The target is a TfoX N-terminal domain-containing protein from Bacteroidota, possibly a single domain of it: MTKAEEFFIQLTSEIPEVERGKMFGSLCMKTPNGKSAAMFWKDNIVVKLSKELSEEALSLEGTKLFEPMEGKPMKEWVQIPFKHKDKWKKFAIISVASVQILKKKVQGKKKK

The starting design is a 68-residue minibinder: GEEEEEEAREIAREYERLKKVMSPREAAARVLLRFGETPATKGFLMRYLLEYEEDEEELRRLARRLQQ

Predicted complex (target, then binder):
Amino acid sequence: MTKAEEFFIQLTSEIPEVERGKMFGSLCMKTPNGKSAAMFWKDNIVVKLSKELSEEALSLEGTKLFEPMEGKPMKEWVQIPFKHKDKWKKFAIISVASVQILKKKVQGKKKK
Amino acid sequence: GEEEEEEAREIAREYERLKKVMSPREAAARVLLRFGETPATKGFLMRYLLEYEEDEEELRRLARRLQQ
Repeated sequence: MTKAEEFFIQLTSEIPEVERGKMFGSLCMKTPNGKSAAMFWKDNIVVKLSKELSEEALSLEGTKLFEPMEGKPMKEWVQIPFKHKDKWKKFAIISVASVQILKKKVQGKKKK
Repeated sequence: GEEEEEEAREIAREYERLKKVMSPREAAARVLLRFGETPATKGFLMRYLLEYEEDEEELRRLARRLQQ
């Protein structure tokens, strides 16, 4: 377990209204509505941010759009390196708040 | 490493091929079946779930049904 991974786990315990979970084996912070608000990825935290907040985060050296598949960056997810660990709590709390206002996906006309 | 990157390219090619003839959900499930849970498929599947806002458990159930 890397120091970055240990820090992410500790951070999860410090943020209200999240529980530690996994998304295909990656550690994540799960909100009560079942959504993942943050993930741990190769010594980065990955958080969901609005366009304005993404631009703020992207100003941090080494921060980039989340790109779990090479060549296919995601627009609303930003990965922030462990060297900016002092910023992780701020952005995680922001992501949690943003994700929490999303209701559970409603399958009202699916099928299913 | 190099093996992970090569597998990621294989996954991307297979997914694009499958999407030509089936839904993204079925294509993703078949990628999970063919390649298993490796570092490369983890990246692909995570992107898929975040992009489509789908449930990991539902995708796994589909993969099991297709395997029958």

The target's site combines strand residues, including Met23, Met39, Trp41 and Trp77, with loop residues such as Phe24, Phe66, Pro68, Met69 and Met74. The binder meets this largely nonpolar surface with helix 3 and part of helix 4.

Every structure and outcome here is computed, and nothing is measured. Each step is compared with the parent sequence, the best design up to that point.

## Step 1: Arg60

What does R60M do to binding? Essentially nothing, the prediction says. In binder helix 4, Arg60 rests against target Phe24, whereas methionine finds no lasting contact. That contact appears dispensable, and the parent sequence stays.

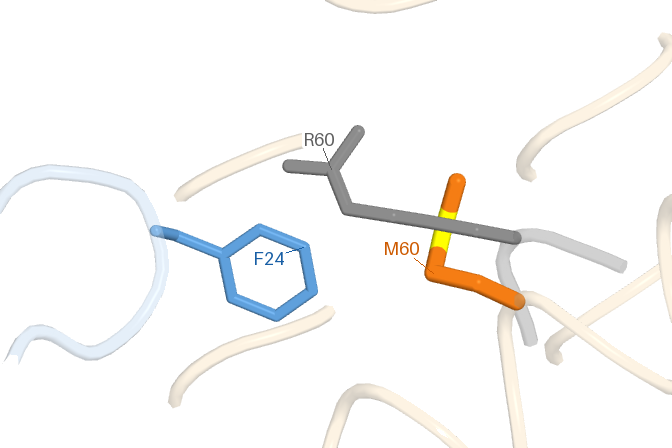
R60M beside target Phe24, with the old side chain gray, the new one orange and target residues blue. These views use one predicted model apiece and draw its polar contacts as dashes; the text follows the consensus of the predictions, so the two can differ.

## Step 2: Leu49

Is L49I a good or bad idea? Neither, as predicted binding holds steady. Both side chains reach from helix 3 to target Met23 and Phe24, which seem to accept either nonpolar shape. Leucine stays.

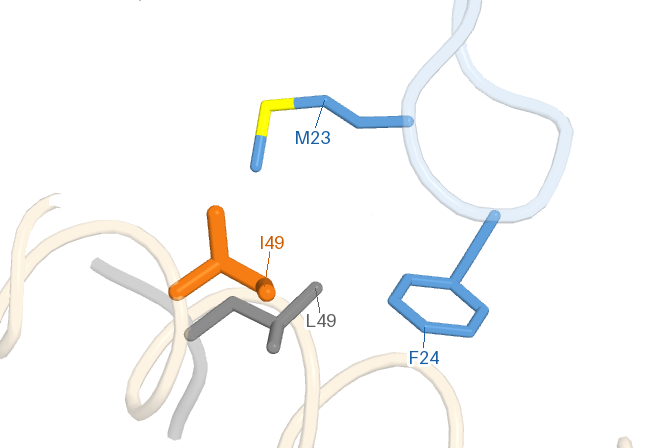
L49I with target Met23 and Phe24.

## Step 3: Leu50

Is the L50Y variant worse than the parent sequence? No, they are predicted to be comparable. Leu50, in helix 3, nestles among target Met23, Met39, Phe66, Met74 and Trp77. Tyrosine keeps these partners and adds hydrogen bonds to target Ser36 and, through backbone, Trp77. The extra bonds may only repay the cost of burying a polar group, and the edit is dropped.

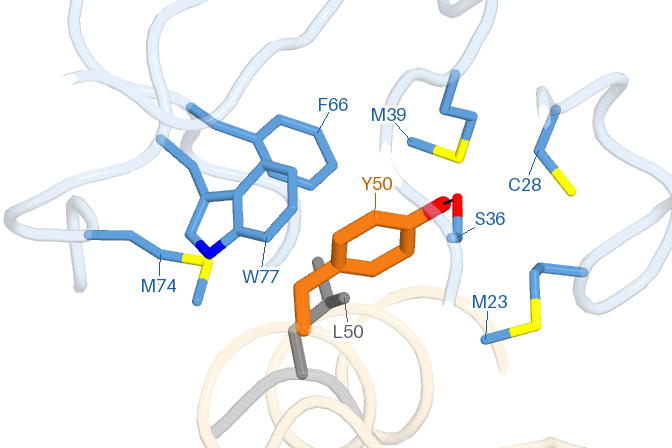
L50Y among target Met23, Ser36, Met39, Phe66, Met74 and Trp77.

## Step 4: Glu56

Is the E56K variant a stronger binder? No, it is predicted to be weaker and is discarded. Glu56, in helix 4, lies against target Phe24 and hydrogen-bonds to its backbone. The variant has no reliable modelled pose, but lysine cannot accept a hydrogen bond as a carboxylate does, which may explain the loss.

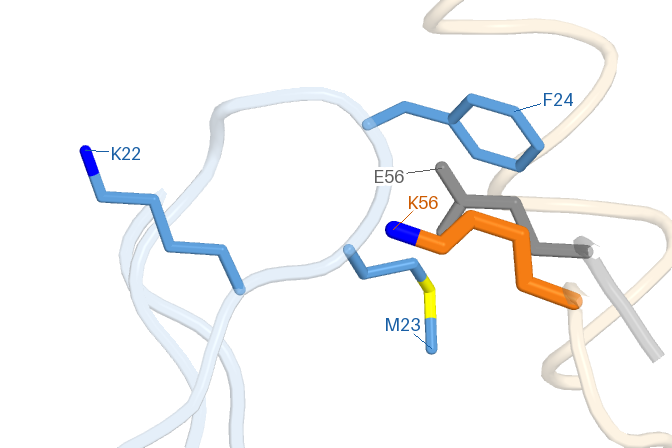
E56K near target Lys22, Met23 and Phe24.

## Step 5: Leu32, Gly43, Leu49

What follows from L32R/G43N/L49P? Predicted binding becomes far weaker. In the parent sequence, Leu32 in helix 2 has no stable target contact, Gly43 in helix 3 grazes target Pro68 and Met69, and Leu49 covers target Met23 and Phe24. The variant cannot be placed with confidence and is dropped. A helix-breaking proline is a plausible culprit, though no edit is isolated.

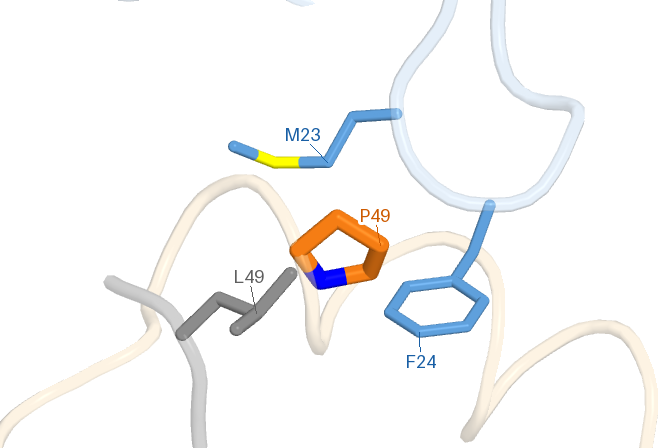
L49P near target Met23 and Phe24, with the variant laid onto the earlier design's pose.

## Step 6: Leu50, Tyr52, Glu53

Is L50Y/Y52H/E53K a good or bad idea? Bad, since predicted binding drops, and the parent sequence stays. The new pose is uncertain. L50Y alone is tolerated, so suspicion falls on the other edits or the combination. Binder Tyr52 and loop residue Glu53 both skim target Lys105, and Glu53 also neighbours target Lys35, so a lysine there might be repelled.

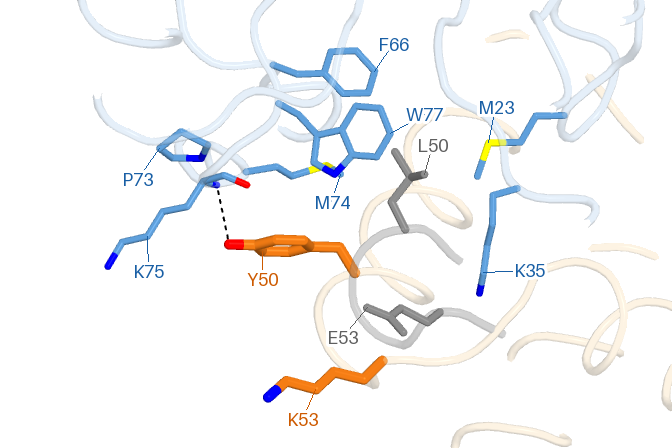
L50Y/E53K near target Met23, Lys35, Phe66, Met74 and Trp77.

## Step 7: Tyr15, Leu49, Tyr52

Does Y15F/L49M/Y52F bind worse? No, it is predicted to be comparable. Position 15, in helix 1, has no regular target partner either way, and Phe52 loses a faint contact with target Lys105. Met49 still covers target Met23 and Phe24, again suggesting latitude in nonpolar shape. None is carried forward.

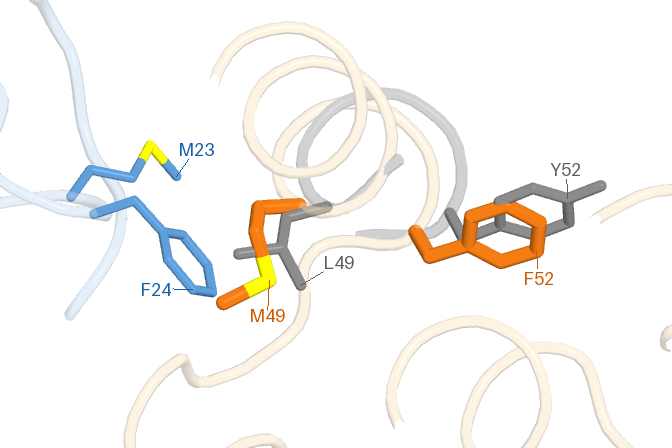
L49M/Y52F with target Met23 and Phe24.

## Step 8: Leu50

Does L50I make a stronger binder? No, an equivalent one by prediction. Isoleucine loses target Met23 but keeps Met39, Phe66, Met74 and Trp77, apparently filling enough of this nonpolar hollow. Leucine stays.

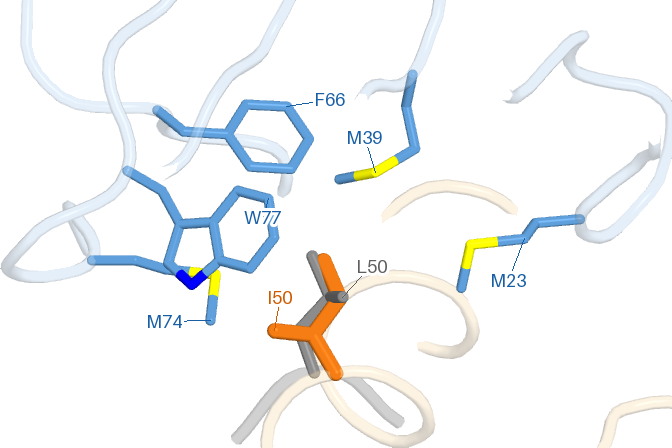
L50I among target Met23, Met39, Phe66, Met74 and Trp77.

## Step 9: Arg47, Leu50, Glu56

How does R47A/L50P/E56D affect binding? It is predicted to weaken greatly, and the variant is discarded. Arg47, in helix 3, lies along target Met69, Lys72 and Met74 and hydrogen-bonds to the Lys72 backbone. Alanine lacks that reach, proline may distort the helix, and aspartate may fall short of target Phe24. With three edits and no dependable pose, the blame cannot be divided.

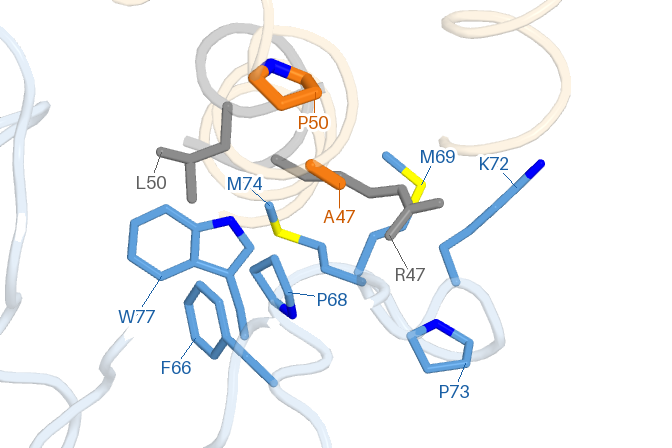
R47A/L50P near target Phe66, Met69, Lys72, Met74 and Trp77.

## Step 10: Met46

Is M46I a good or bad idea? Good, with a large rise in predicted affinity. Met46, in helix 3, touches target Met23, Met39, Trp41 and Phe66. Isoleucine keeps these and adds Phe24, although binder Leu50 loses target Met39. A compact, branched side chain probably fits this greasy patch more snugly, with less flexibility to give up on binding. This variant becomes the parent sequence.

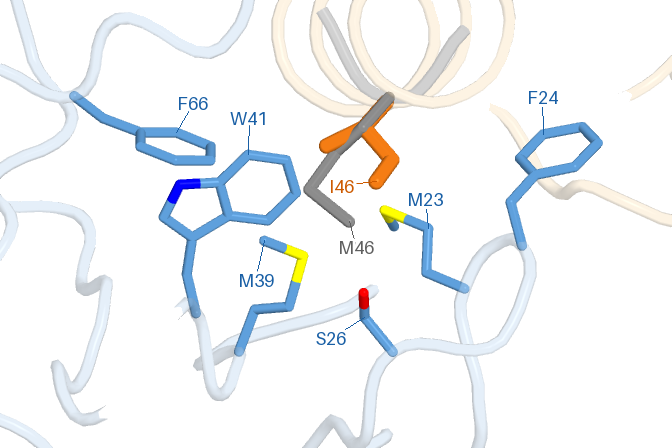
M46I among target Met23, Phe24, Met39, Trp41 and Phe66.

## Step 11: Lys42, Gly43, Glu54

Is K42L/G43T/E54V worse than the parent sequence? Yes, it is predicted to be worse and is dropped. In helix 3, Leu42 touches target Phe24 as lysine does, and Thr43 reaches target Trp41 and Pro68. Loop position 54 remains without a steady partner. Binder Ile46 loses target Trp41 and Phe66, and Arg47 stops resting on target Lys72, but these shifts do not establish a cause.

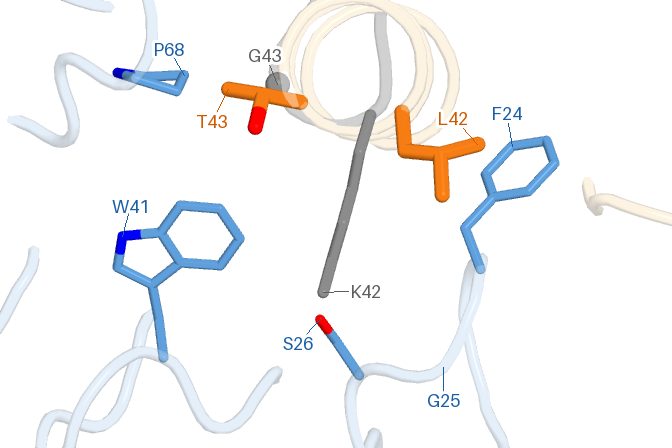
K42L/G43T near target Phe24, Trp41 and Pro68.

## Step 12: Gly43, Phe44, Arg47

Is G43F/F44W/R47V a stronger binder? No, it is predicted to be far weaker and is discarded. Phe43 reaches target Trp41, Pro68 and Phe66, while binder Ile46 loses Phe66. Trp44 keeps phenylalanine's contact with target Met69. Val47 touches target Pro68 and Met74 but gives up Met69 and the hydrogen bond to Lys72. Crowding of helix 3 and that lost bond could both contribute.

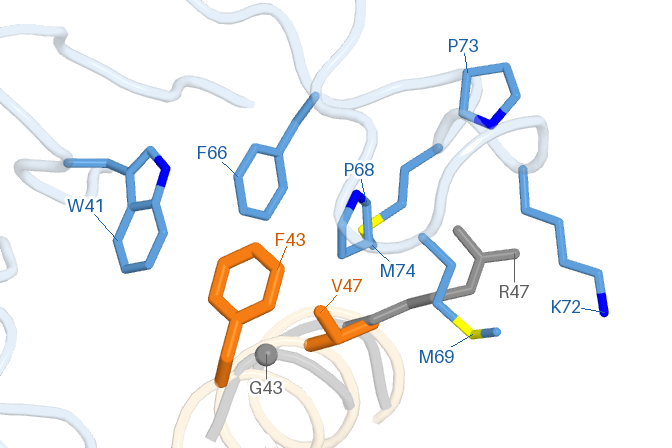
G43F/R47V near target Trp41, Phe66, Pro68, Met69, Lys72 and Met74.

## Step 13: Glu53

What consequence does E53G have? Predicted binding becomes stronger, and the edit joins the parent sequence. Here Glu53 touches target Lys35 and Leu102 and forms a salt bridge with target Lys48. Glycine keeps only the backbone hydrogen bond to Lys35. Meanwhile, binder Tyr48 hydrogen-bonds to target Gln107, and binder Glu51 and Tyr52 engage target Lys105. A more pliable loop may let these neighbours settle in, outweighing the salt bridge.

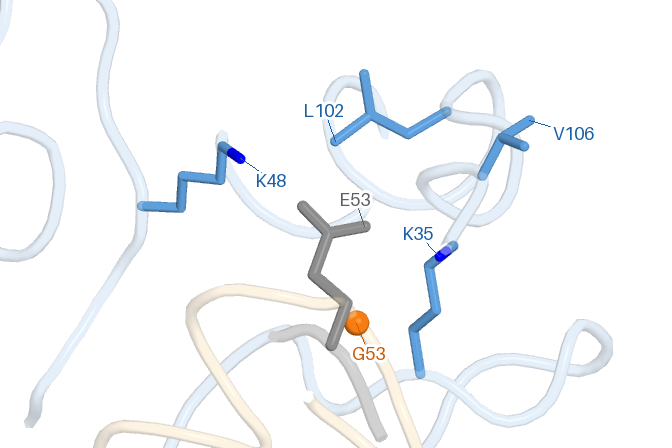
E53G near target Lys35, Lys48, Leu102 and Val106.

## Step 14: Gly43

Is G43I a good or bad idea? Neither, with predicted binding about level. Isoleucine gains contact with target Trp41 and Pro68, but binder Ile46 loses target Trp41 and Phe66. One patch of nonpolar contact seems to be traded for another, and the parent sequence stays.

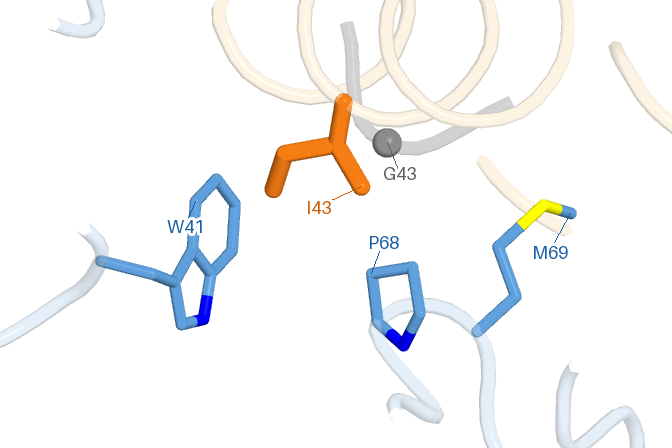
G43I beside target Trp41, Pro68 and Met69.

## Step 15: Ala12

Does A12L bind worse? No, it is predicted to be comparable. From helix 1, alanine only brushes target Met69 and Lys72, while the longer leucine rests on both. Binder Glu51 loses its backbone hydrogen bond to target Lys105, perhaps offsetting any gain. The edit is not kept at this step.

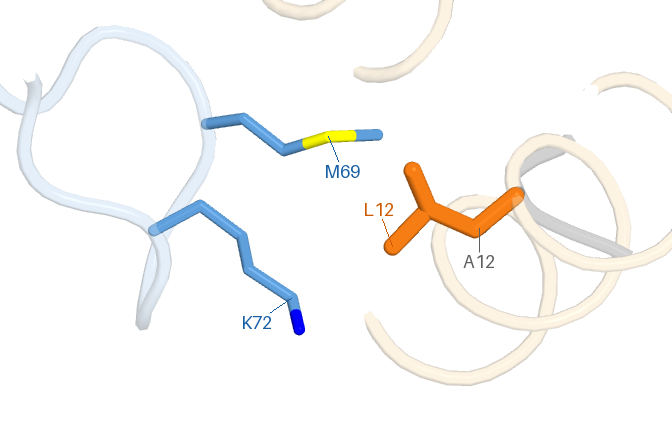
A12L with target Met69 and Lys72.

## Step 16: Thr41

Is the T41S variant a stronger binder? No, the prediction is equivalent. Neither side chain at this helix 3 position holds the target, and binder Glu37 replaces Lys42 against target Phe24. The parent sequence stays.

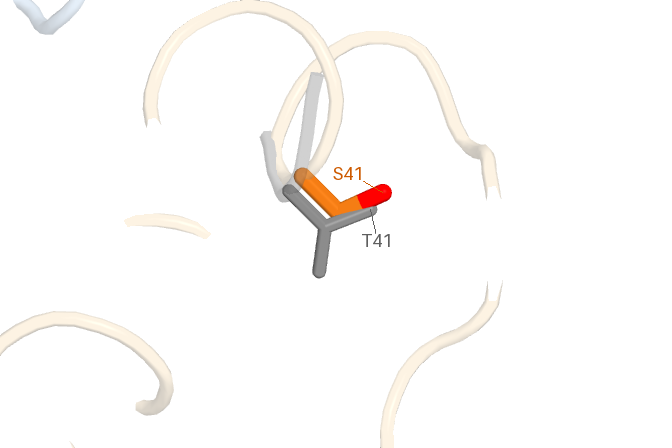
T41S, with no target residue close enough to be drawn.

## Step 17: Pro24

What does P24F do to binding? It weakens it in the prediction, so proline stays. Binder Pro24, in helix 2, touches target Gln107, and phenylalanine adds Gly108. Binder Glu51 trades its backbone hydrogen bond to target Lys105 for a salt bridge, and Gly53 loses its bond to target Lys35. The bulky ring may nudge the binder's loop out of place.

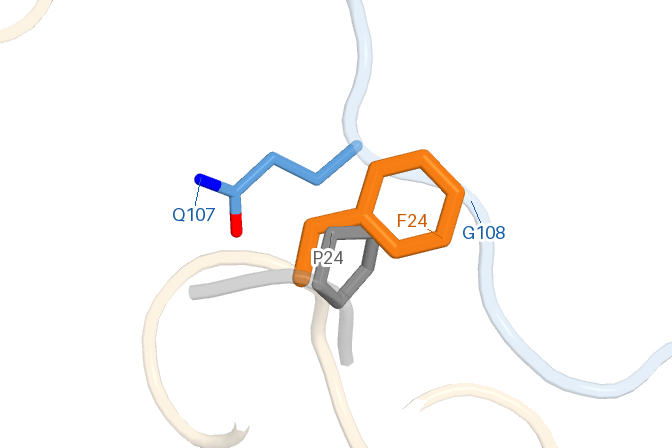
P24F beside target Gln107 and Gly108.

## Step 18: Ala12, Val21, Gly43

Is A12L/V21Q/G43I a good or bad idea? Good, as predicted affinity rises, and all three edits are kept. Leu12 rests on target Met69 and Lys72, and Ile43 on target Pro68. In helix 1, Gln21 loses valine's faint contact with target Lys111. Binder Ile46 gives up target Trp41 and Phe66, and binder Glu58 loses a salt bridge to target Lys104. A12L and G43I are each neutral alone and V21Q is never tried alone, so the gain could come from V21Q or the combination. The contacts do not settle it.

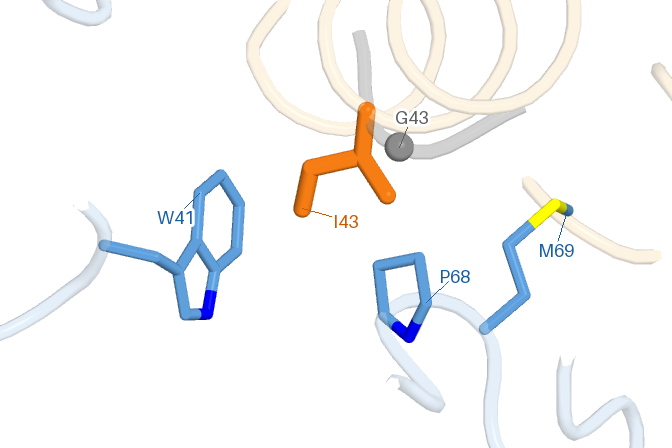
G43I near target Trp41, Pro68 and Met69.

## What this target wants

The best design carries A12L/V21Q/G43I/M46I/E53G and is predicted to bind far better than the start, with a confidently modelled interface: GEEEEEEAREILREYERLKKQMSPREAAARVLLRFGETPATKIFLIRYLLEYGEDEEELRRLARRLQQ

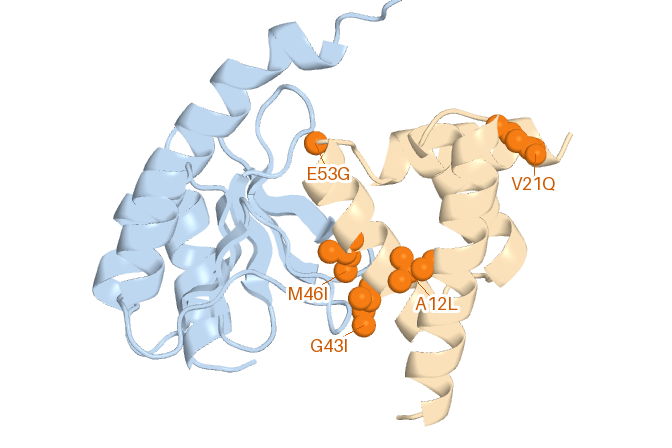
The final complex, with the target pale blue, the binder pale orange and side chains that differ from the start as orange spheres.

The predictions favor a nonpolar face on binder helix 3, above all isoleucine at position 46 against target Met23, Phe24 and Met39. Position 49 accepts leucine, isoleucine or methionine, and position 50 leucine, isoleucine or tyrosine. Binder Leu45 also covers target Phe24, while Phe44, Leu12 and Ile43 line the target's Pro68 to Lys72 stretch.

Around this core, they favor glycine at loop position 53 and Glu56 bonded to the target's Phe24 backbone. Arg47, bonded to the target's Lys72 backbone, looks worth keeping, although it is only ever replaced alongside other edits.

They disfavor lysine at binder position 56 and phenylalanine at 24. On less direct evidence, they also argue against proline in helix 3, lysine at 53, and large rings at 43 and 44 combined with a short residue at 47. Extra contacts alone do not reliably improve predicted binding.